# Designing a minibinder for a NifU N-terminal domain

An arginine on one of the target's strands stands out at this site, with aromatic and charged binder side chains crowding around it. The target is an Acetobacter NIF system FeS cluster assembly protein containing a NifU N-terminal domain, and the binder is a helical miniprotein of 79 residues. Every structure and binding effect here is a computed prediction, not a measurement.

Target sequence: MTQTVPDSDALYDRVIMERARAPQYAGKLEAPSVQGEGKNPMCGDKTRVDIALDATHIQSVRHTTRGCAICAAAADLMAQQVSGLDVAQAVSLSGRFSAMLVGEASPAAPADTSLGPLEVFQPLRSHKARIRCAELPWIALKEALSHADV

Starting binder: HLSREEERRLFRRLFRQLRREYYREQEARWRRERRNFEEEDEDEEEFERRFERHFRREFEENEPYFEREARRELRRLLR

Predicted starting complex, target first:
């Protein structure tokens, strides 16, 4: 099956802009198991993440994000991709996302460790100033998970 | 059926409209989120300076995106 790949030179991909404007996972959980925040004092980006856990299973994730389009889209796609994962899987995904952004050598089998929709952020490797925007939601996620009894 | 000049004028109008709509949405969202991040004491002048400073670089960086979206919308309207 062939899919149209976004232009790799376009930092503000259509997926990013659509998610920034119409997030699917924005909001608060009424009774979250844990919460975390990320703040970037250099640019004023802020995000808060609510997580509902069943033991080590992430049942749902919502976020409240005030930031640039990159930060807002990263928060929403993060919430999408980690919902339904186990905590260990979510932490692993965070590390693989970070490695993609900094351009470090990744695993020998990239096809079976795909980042899925998060690959839309690959152009950030050429826009180092924006990497912090994309990582902020993951900082909030990891802070939230650090409060869990797992 | 539009002339080439009419298409360029429509393109520029669509481009400006799409960009204005985006930033109006962002400003409204940022005003609502002040409550969620305990920033309600900020006066309007402080908010406006912070908002402008935050989005100034993004405004320049995303021009190609709005050009592509305006061209896409133009094609839809001329169909």
């Amino acid at each position: 099956m062939t899919q149209t790949v976004p232009d790799s030179d376009a930092l503000y991909d259509r997926v990013i802009m659509e998610r920034a404007r119409a997030p699917q996972y924005a909001g608060k959980l009424e009774a979250p198991s844990v919460q975390g925040e990320g703040k970037n004092p250099m640019c004023g980006d802020k995000t808060r993440v609510d997580i509902a856990l069943d033991a080590t299973h992430i049942q749902s994730v919502r976020h409240t994000t005030r930031g640039c389009a990159i930060c807002a889209a990263a928060a929403d796609l993060m919430a999408q991709q980690v919902s339904g994962l186990d905590v260990a899987q979510a932490v692993s995904l965070s590390g693989r996302f970070s490695a993609m952004l900094v351009g470090e050598a990744s695993p020998a089998a990239p096809a079976d460790t795909s980042l899925g929709p998060l690959e839309v952020f690959q152009p950030l490797r050429s826009h180092k100033a924006r990497i912090r925007c994309a990582e902020l939601p993951w900082i909030a996620l990891k802070e939230a998970l650090s409060h869990a009894d797992v | 059926h539009l002339s080439r000049e009419e298409e360029r004028r429509l393109f520029r109008r669509l481009f400006r409209q799409l960009r204005r709509e985006y930033y109006r949405e962002q400003e409204a969202r940022w005003r609502r989120e002040r409550r969620n991040f305990e920033e309600e004491d900020e006066d309007e002048e402080e908010f406006e300076r912070r908002f402008e400073r935050h989005f100034r670089r993004e405004f320049e960086e995303n021009e190609p995106y709005f050009e592509r979206e305006a061209r896409r919308e133009l094609r839809r309207l001329l169909r």

That arginine is Arg66. The binder's first helix and the following loop cover it and nearby Lys46 and Thr64, while the second helix reaches target Tyr12, Met17 and Arg130. Each variant is built from and compared with the current lead, initially the starting binder, and all edits are to the binder.

## 1. Glu33 to Arg, Glu61 to Gln

Changing Glu33 to Arg and Glu61 to Gln gives a large predicted loss. Arg33 still rests against target Arg66 and adds a hydrogen bond to the Thr65 backbone. Gln61, however, gives up the glutamate's contacts with target Tyr12 and its salt bridge to Arg130, which may outweigh that addition here.

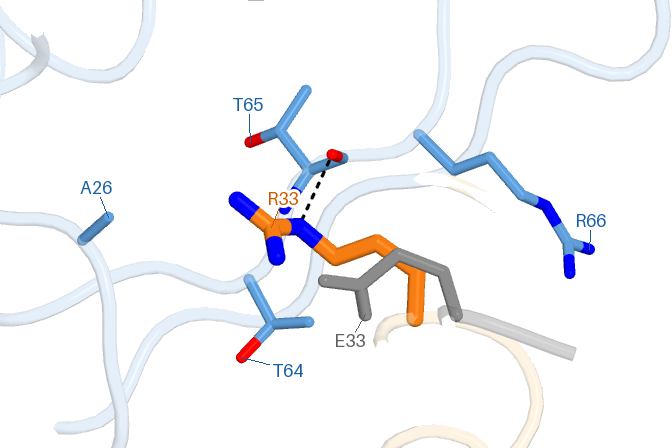
Glu33 to Arg, with the old side chain gray, the new one orange, and target residues including Thr65 and Arg66 blue. Throughout, dashed lines are the polar contacts of just the one model drawn; the text follows the consensus of the predictions, so the two can differ.

## 2. Gln26 to Met, Trp30 to Tyr

With Gln26 to Met and Trp30 to Tyr, the modelled interaction gets much weaker. Gln26 only grazes the target, and Met26 finds no lasting partner. Tyr30 keeps the tryptophan's contact with target Arg66 and hydrogen-bonds to the Gly67 backbone. Elsewhere, binder Glu39 and Glu69 lose their salt bridges to target arginines, a possible source of the cost.

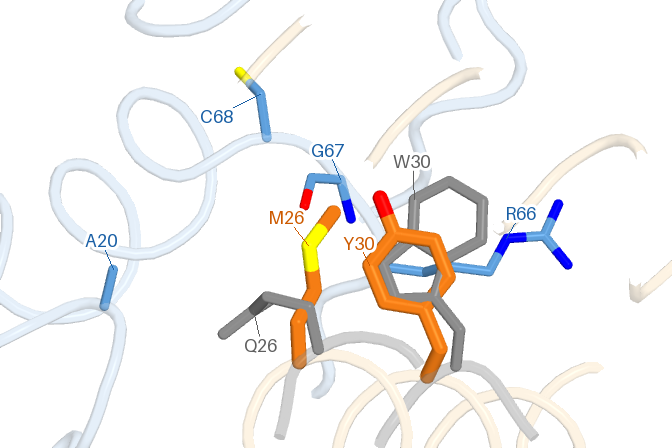
Trp30 to Tyr and Gln26 to Met near target Ala20, Arg66 and Gly67.

## 3. Glu21 to Gln, Phe55 to Asp

The variant carrying Glu21 to Gln and Phe55 to Asp ranks worse. Glu21 brushes target Arg21, Phe55 skims Gly67 and Cys68, and neither replacement holds a contact. Such faint interactions do little to explain the result.

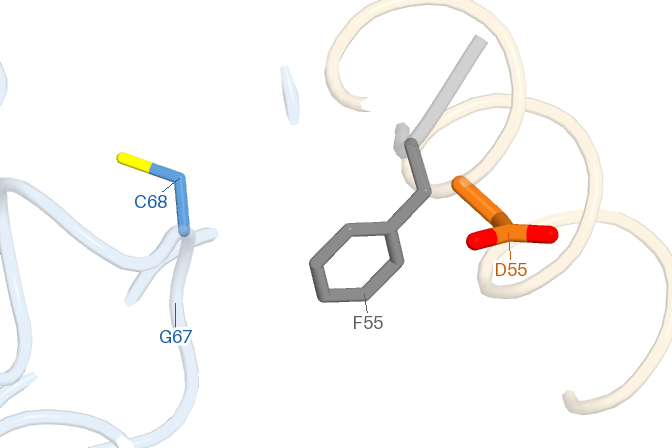
Phe55 to Asp beside target Gly67 and Cys68.

## 4. Glu58 to Leu, Tyr65 to Trp

Together, Glu58 to Leu and Tyr65 to Trp are expected to reduce affinity sharply. Leucine cannot reproduce the glutamate's hydrogen bond to the target's Ala69 backbone. The binder also sits differently: whereas Tyr65 lies against target Tyr12, Arg14 and Met17, the bulkier Trp65 meets Lys39, Asn40, Pro41 and Arg132.

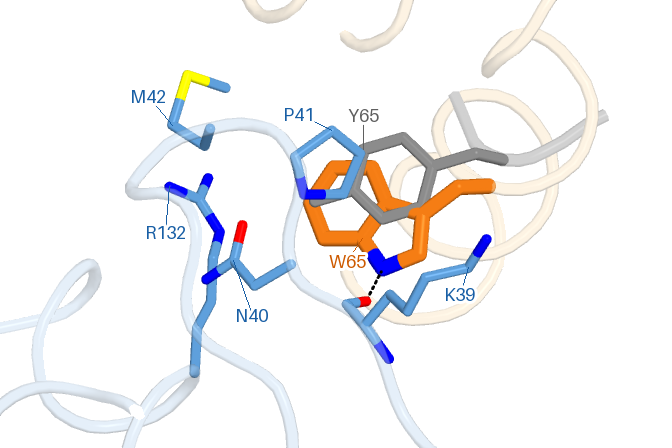
Tyr65 to Trp near target Lys39, Pro41 and Arg132, with the old binder overlaid on the new pose.

## 5. Tyr22 to Phe, Phe37 to Ile

After editing Tyr22 to Phe and Phe37 to Ile, the design is predicted to bind far more weakly. Phe22 keeps target Met17 but loses Arg21. Ile37 holds target Lys46 and Thr64 but misses Thr47 and Arg66. Both smaller side chains cover less of the target, which plausibly loosens the first helix.

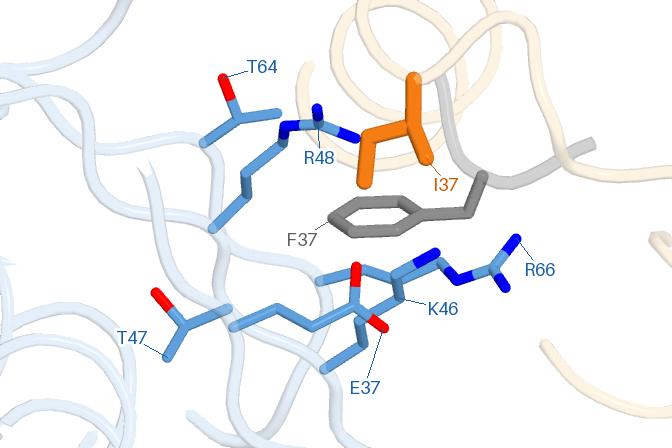
Phe37 to Ile among target Lys46, Thr47, Thr64 and Arg66.

## 6. Glu58 to Asp, Phe66 to Tyr

Pairing Glu58 to Asp with Phe66 to Tyr ranks far worse. In the current lead, Glu58 reaches the target's Ala69 backbone and Phe66 leans on Met17. A shorter acid might fall short, and a hydroxyl might suit methionine poorly, but the variant has no reliable modelled placement to confirm either idea.

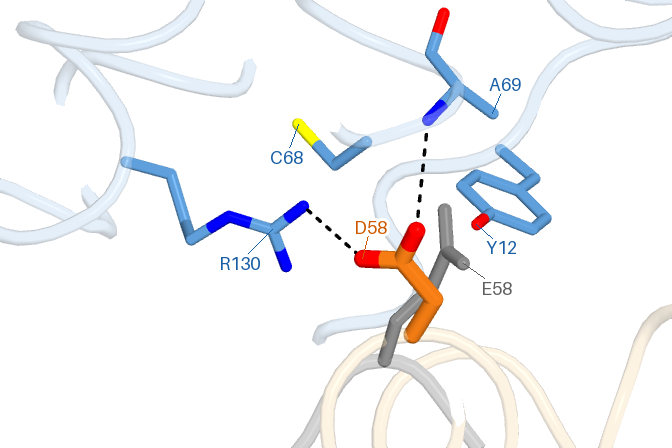
Glu58 to Asp near target Tyr12, Cys68 and Ala69.

## 7. Tyr22 to Phe, Glu69 to Arg

A large predicted loss follows Tyr22 to Phe and Glu69 to Arg. The new contacts are uncertain. Glu69 normally forms a salt bridge with target Arg14, so reversing its charge could introduce repulsion, though removing the Tyr22 hydroxyl may also contribute.

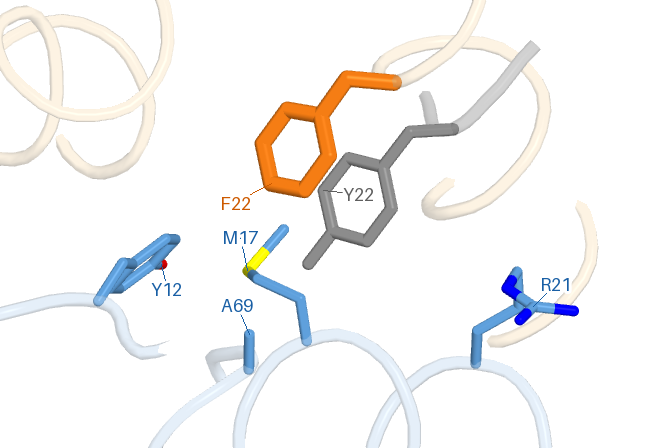
Tyr22 to Phe beside target Met17 and Arg21.

## 8. Trp30 to Asp, Phe37 to Thr

Editing Trp30 to Asp and Phe37 to Thr makes the modelled interaction much weaker. Both original rings press against target Arg66, and the variant settles into no convincing position. Small polar side chains probably cannot replace those broad packing surfaces.

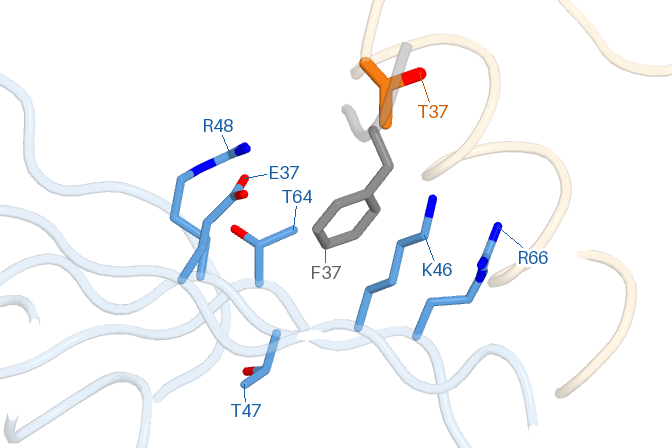
Phe37 to Thr, overlaid on the earlier pose, near target Lys46, Thr64 and Arg66.

## 9. Glu39 to Met, Glu61 to Arg

Glu39 to Met plus Glu61 to Arg is expected to reduce affinity greatly. In the current lead, the loop residue Glu39 pairs with target Lys46 and Arg66, and Glu61 with Arg130. The new geometry is unresolved, but removing both acids and adding a positive charge seems poorly suited to these basic partners.

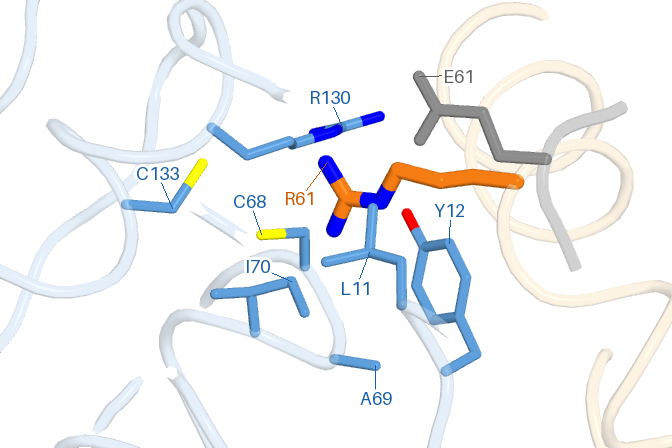
Glu61 to Arg, overlaid on the earlier pose, near target Tyr12 and Arg130.

## 10. Phe66 to Leu, Arg72 to Trp

With Phe66 to Leu and Arg72 to Trp, the design ranks far worse. Arg72 lies against target Arg14 despite their shared charge, and Phe66 touches Met17. Disturbed packing might outweigh any relief from repulsion, although the predicted complex is too uncertain to tell.

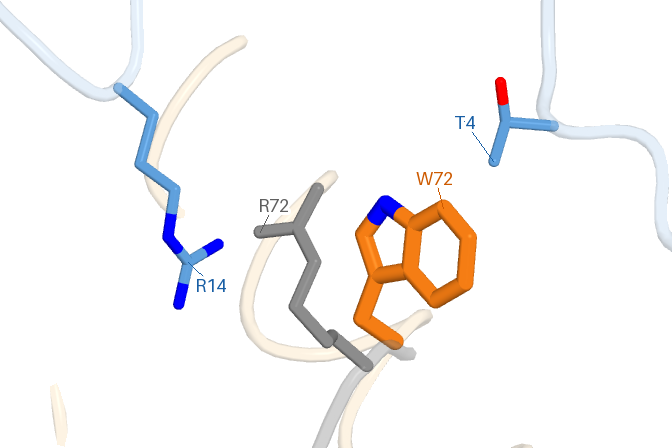
Arg72 to Trp near target Thr4 and Arg14.

## 11. Glu33 to Arg, Asn36 to Asp

Combining Glu33 to Arg with Asn36 to Asp gives a predicted gain, and both edits enter the current lead. Where Glu33 touches only target Arg66, the longer Arg33 lies along Thr64, Thr65 and Arg66 and hydrogen-bonds to the Thr65 backbone. Asp36 retains the contact with target Thr64 and the backbone hydrogen bond to Arg48. It lacks the asparagine's hydrogen bond to Lys28, though its charge may suit these basic neighbours. Arg33 also appears in variant 1, so its value seems to depend on the accompanying edit.

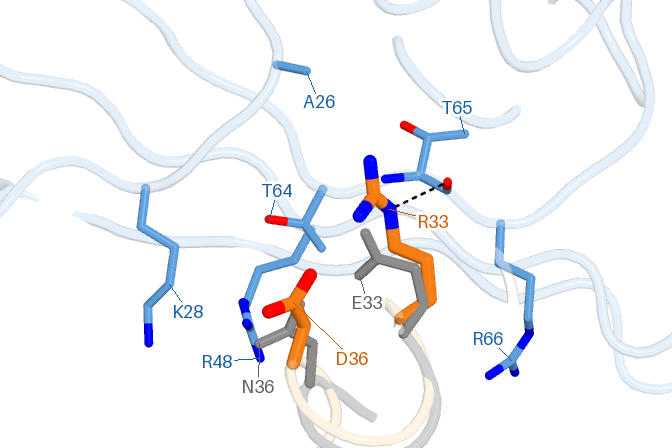
Glu33 to Arg and Asn36 to Asp near target Lys28, Arg48, Thr65 and Arg66.

## 12. Tyr65 to Asp, Arg68 to Met

The variant with Tyr65 to Asp and Arg68 to Met is predicted to bind much more weakly. Tyr65 spans target Tyr12, Arg14 and Met17, while Arg68 hydrogen-bonds to the Tyr12 backbone. No dependable arrangement emerges after the edits, perhaps because the second helix loses both a ring and a hydrogen-bond donor.

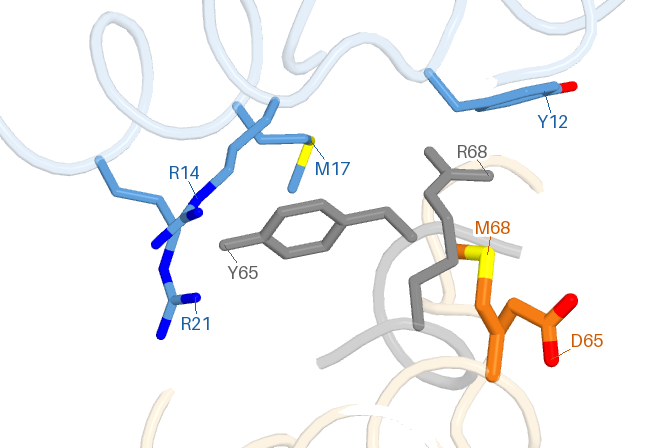
Tyr65 to Asp and Arg68 to Met, overlaid on the earlier pose, near target Tyr12, Arg14 and Met17.

## 13. Trp30 to Gln, Arg57 to Ser

The modelled interaction gets weaker with Trp30 to Gln and Arg57 to Ser. Ser57 replaces a close approach of like charges with a hydrogen bond to target Arg130, and Gln30 still touches Arg66. These contacts do not explain the loss, though glutamine offers less packing surface than tryptophan.

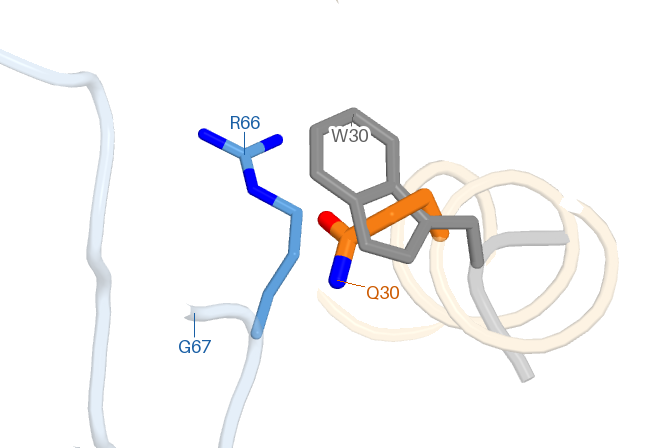
Trp30 to Gln beside target Arg66 and Gly67.

## 14. Ala28 to Arg, Arg33 to Gln

Changing Ala28 to Arg and Arg33 to Gln brings a predicted loss. Binder position 28 has no persistent target contact either way. Gln33 keeps the hydrogen bond to the target's Thr65 backbone but packs only against Arg66, suggesting that arginine's longer reach along the strand matters.

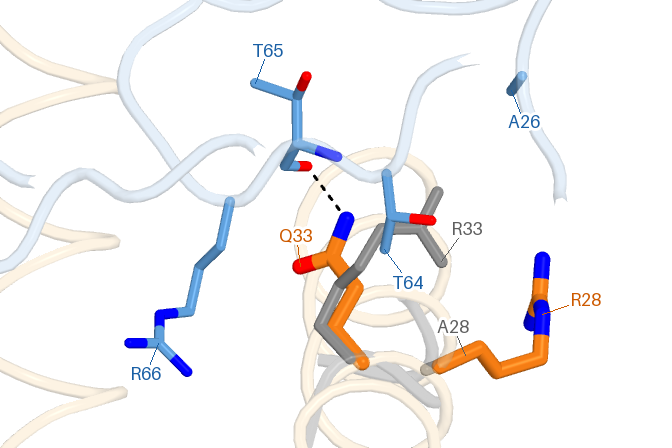
Arg33 to Gln and Ala28 to Arg, with target Thr64, Thr65 and Arg66.

## 15. His54 to Phe, Glu61 to Gln

With His54 to Phe and Glu61 to Gln, the design is predicted to bind more tightly and becomes the current lead. His54 by this stage only skims target Gly67 and Cys68, whereas the nonpolar Phe54 ring nestles against both. Gln61 exchanges the glutamate's contacts with target Tyr12 and salt bridge to Arg130 for packing and a hydrogen bond with Arg130. Binder Asp36 also gains a salt bridge to target Lys28.

This design contains both edits from variant 1, now alongside Asp36 and Phe54. The surrounding residues appear to decide how that pair fares.

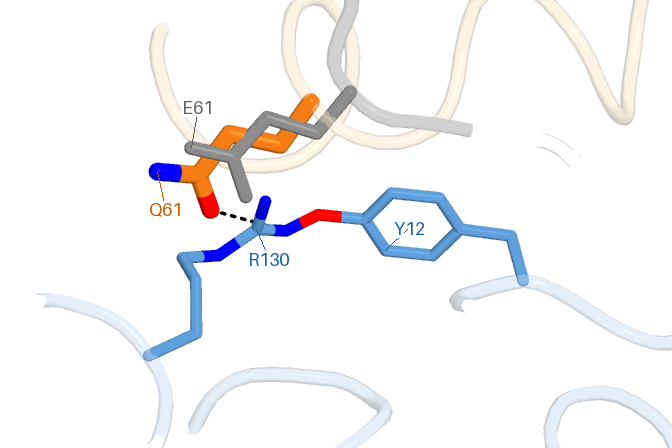
Glu61 to Gln near target Tyr12 and Arg130.

## 16. Arg33 to Val, Glu58 to Val

Arg33 to Val with Glu58 to Val ranks far worse. Arg33 and Glu58 hydrogen-bond to the target backbone at Thr65 and Ala69, respectively. Valine's short, nonpolar side chain can do neither, a likely cost, although the variant cannot be placed with confidence.

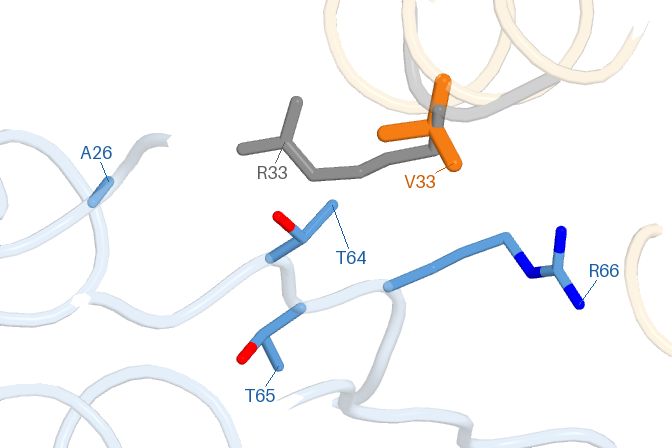
Arg33 to Val, overlaid on the earlier pose, near target Thr64, Thr65 and Arg66.

## What this target wants

The best design is variant 15, which ranks far better than the start and carries Glu33 to Arg, Asn36 to Asp, His54 to Phe and Glu61 to Gln.

Final binder: HLSREEERRLFRRLFRQLRREYYREQEARWRRRRRDFEEEDEDEEEFERRFERFFRREFEQNEPYFEREARRELRRLLR

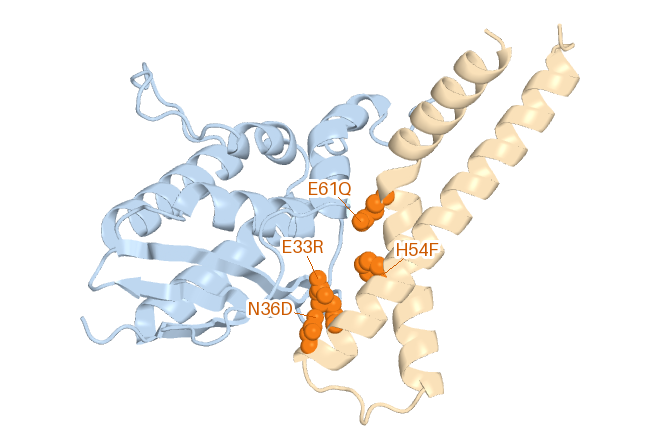
The final complex, with the target pale blue, the binder pale orange and the changed side chains as orange spheres.

Because the edits come in pairs, preferences at single positions remain inferences. Along the target's strands, the predictions favor broad rings at binder Trp30 and Phe37 against Arg66, with a long hydrogen-bond donor, Arg33, reaching the Thr65 backbone. They also favor acids at binder positions 36 and 39, facing target Lys28, Lys46 and Arg66.

On the second helix, the favored set is a nonpolar Phe54 against target Gly67 and Cys68, Glu58 reaching the Ala69 backbone and, in that company, a polar Gln61 beside Arg130. Binder Tyr22, Tyr65 and Phe66 supply aromatic packing around target Met17. The predictions argue against shrinking the interface rings, replacing Glu58, or turning the acids that form salt bridges with target Arg14 and Arg130 into arginines.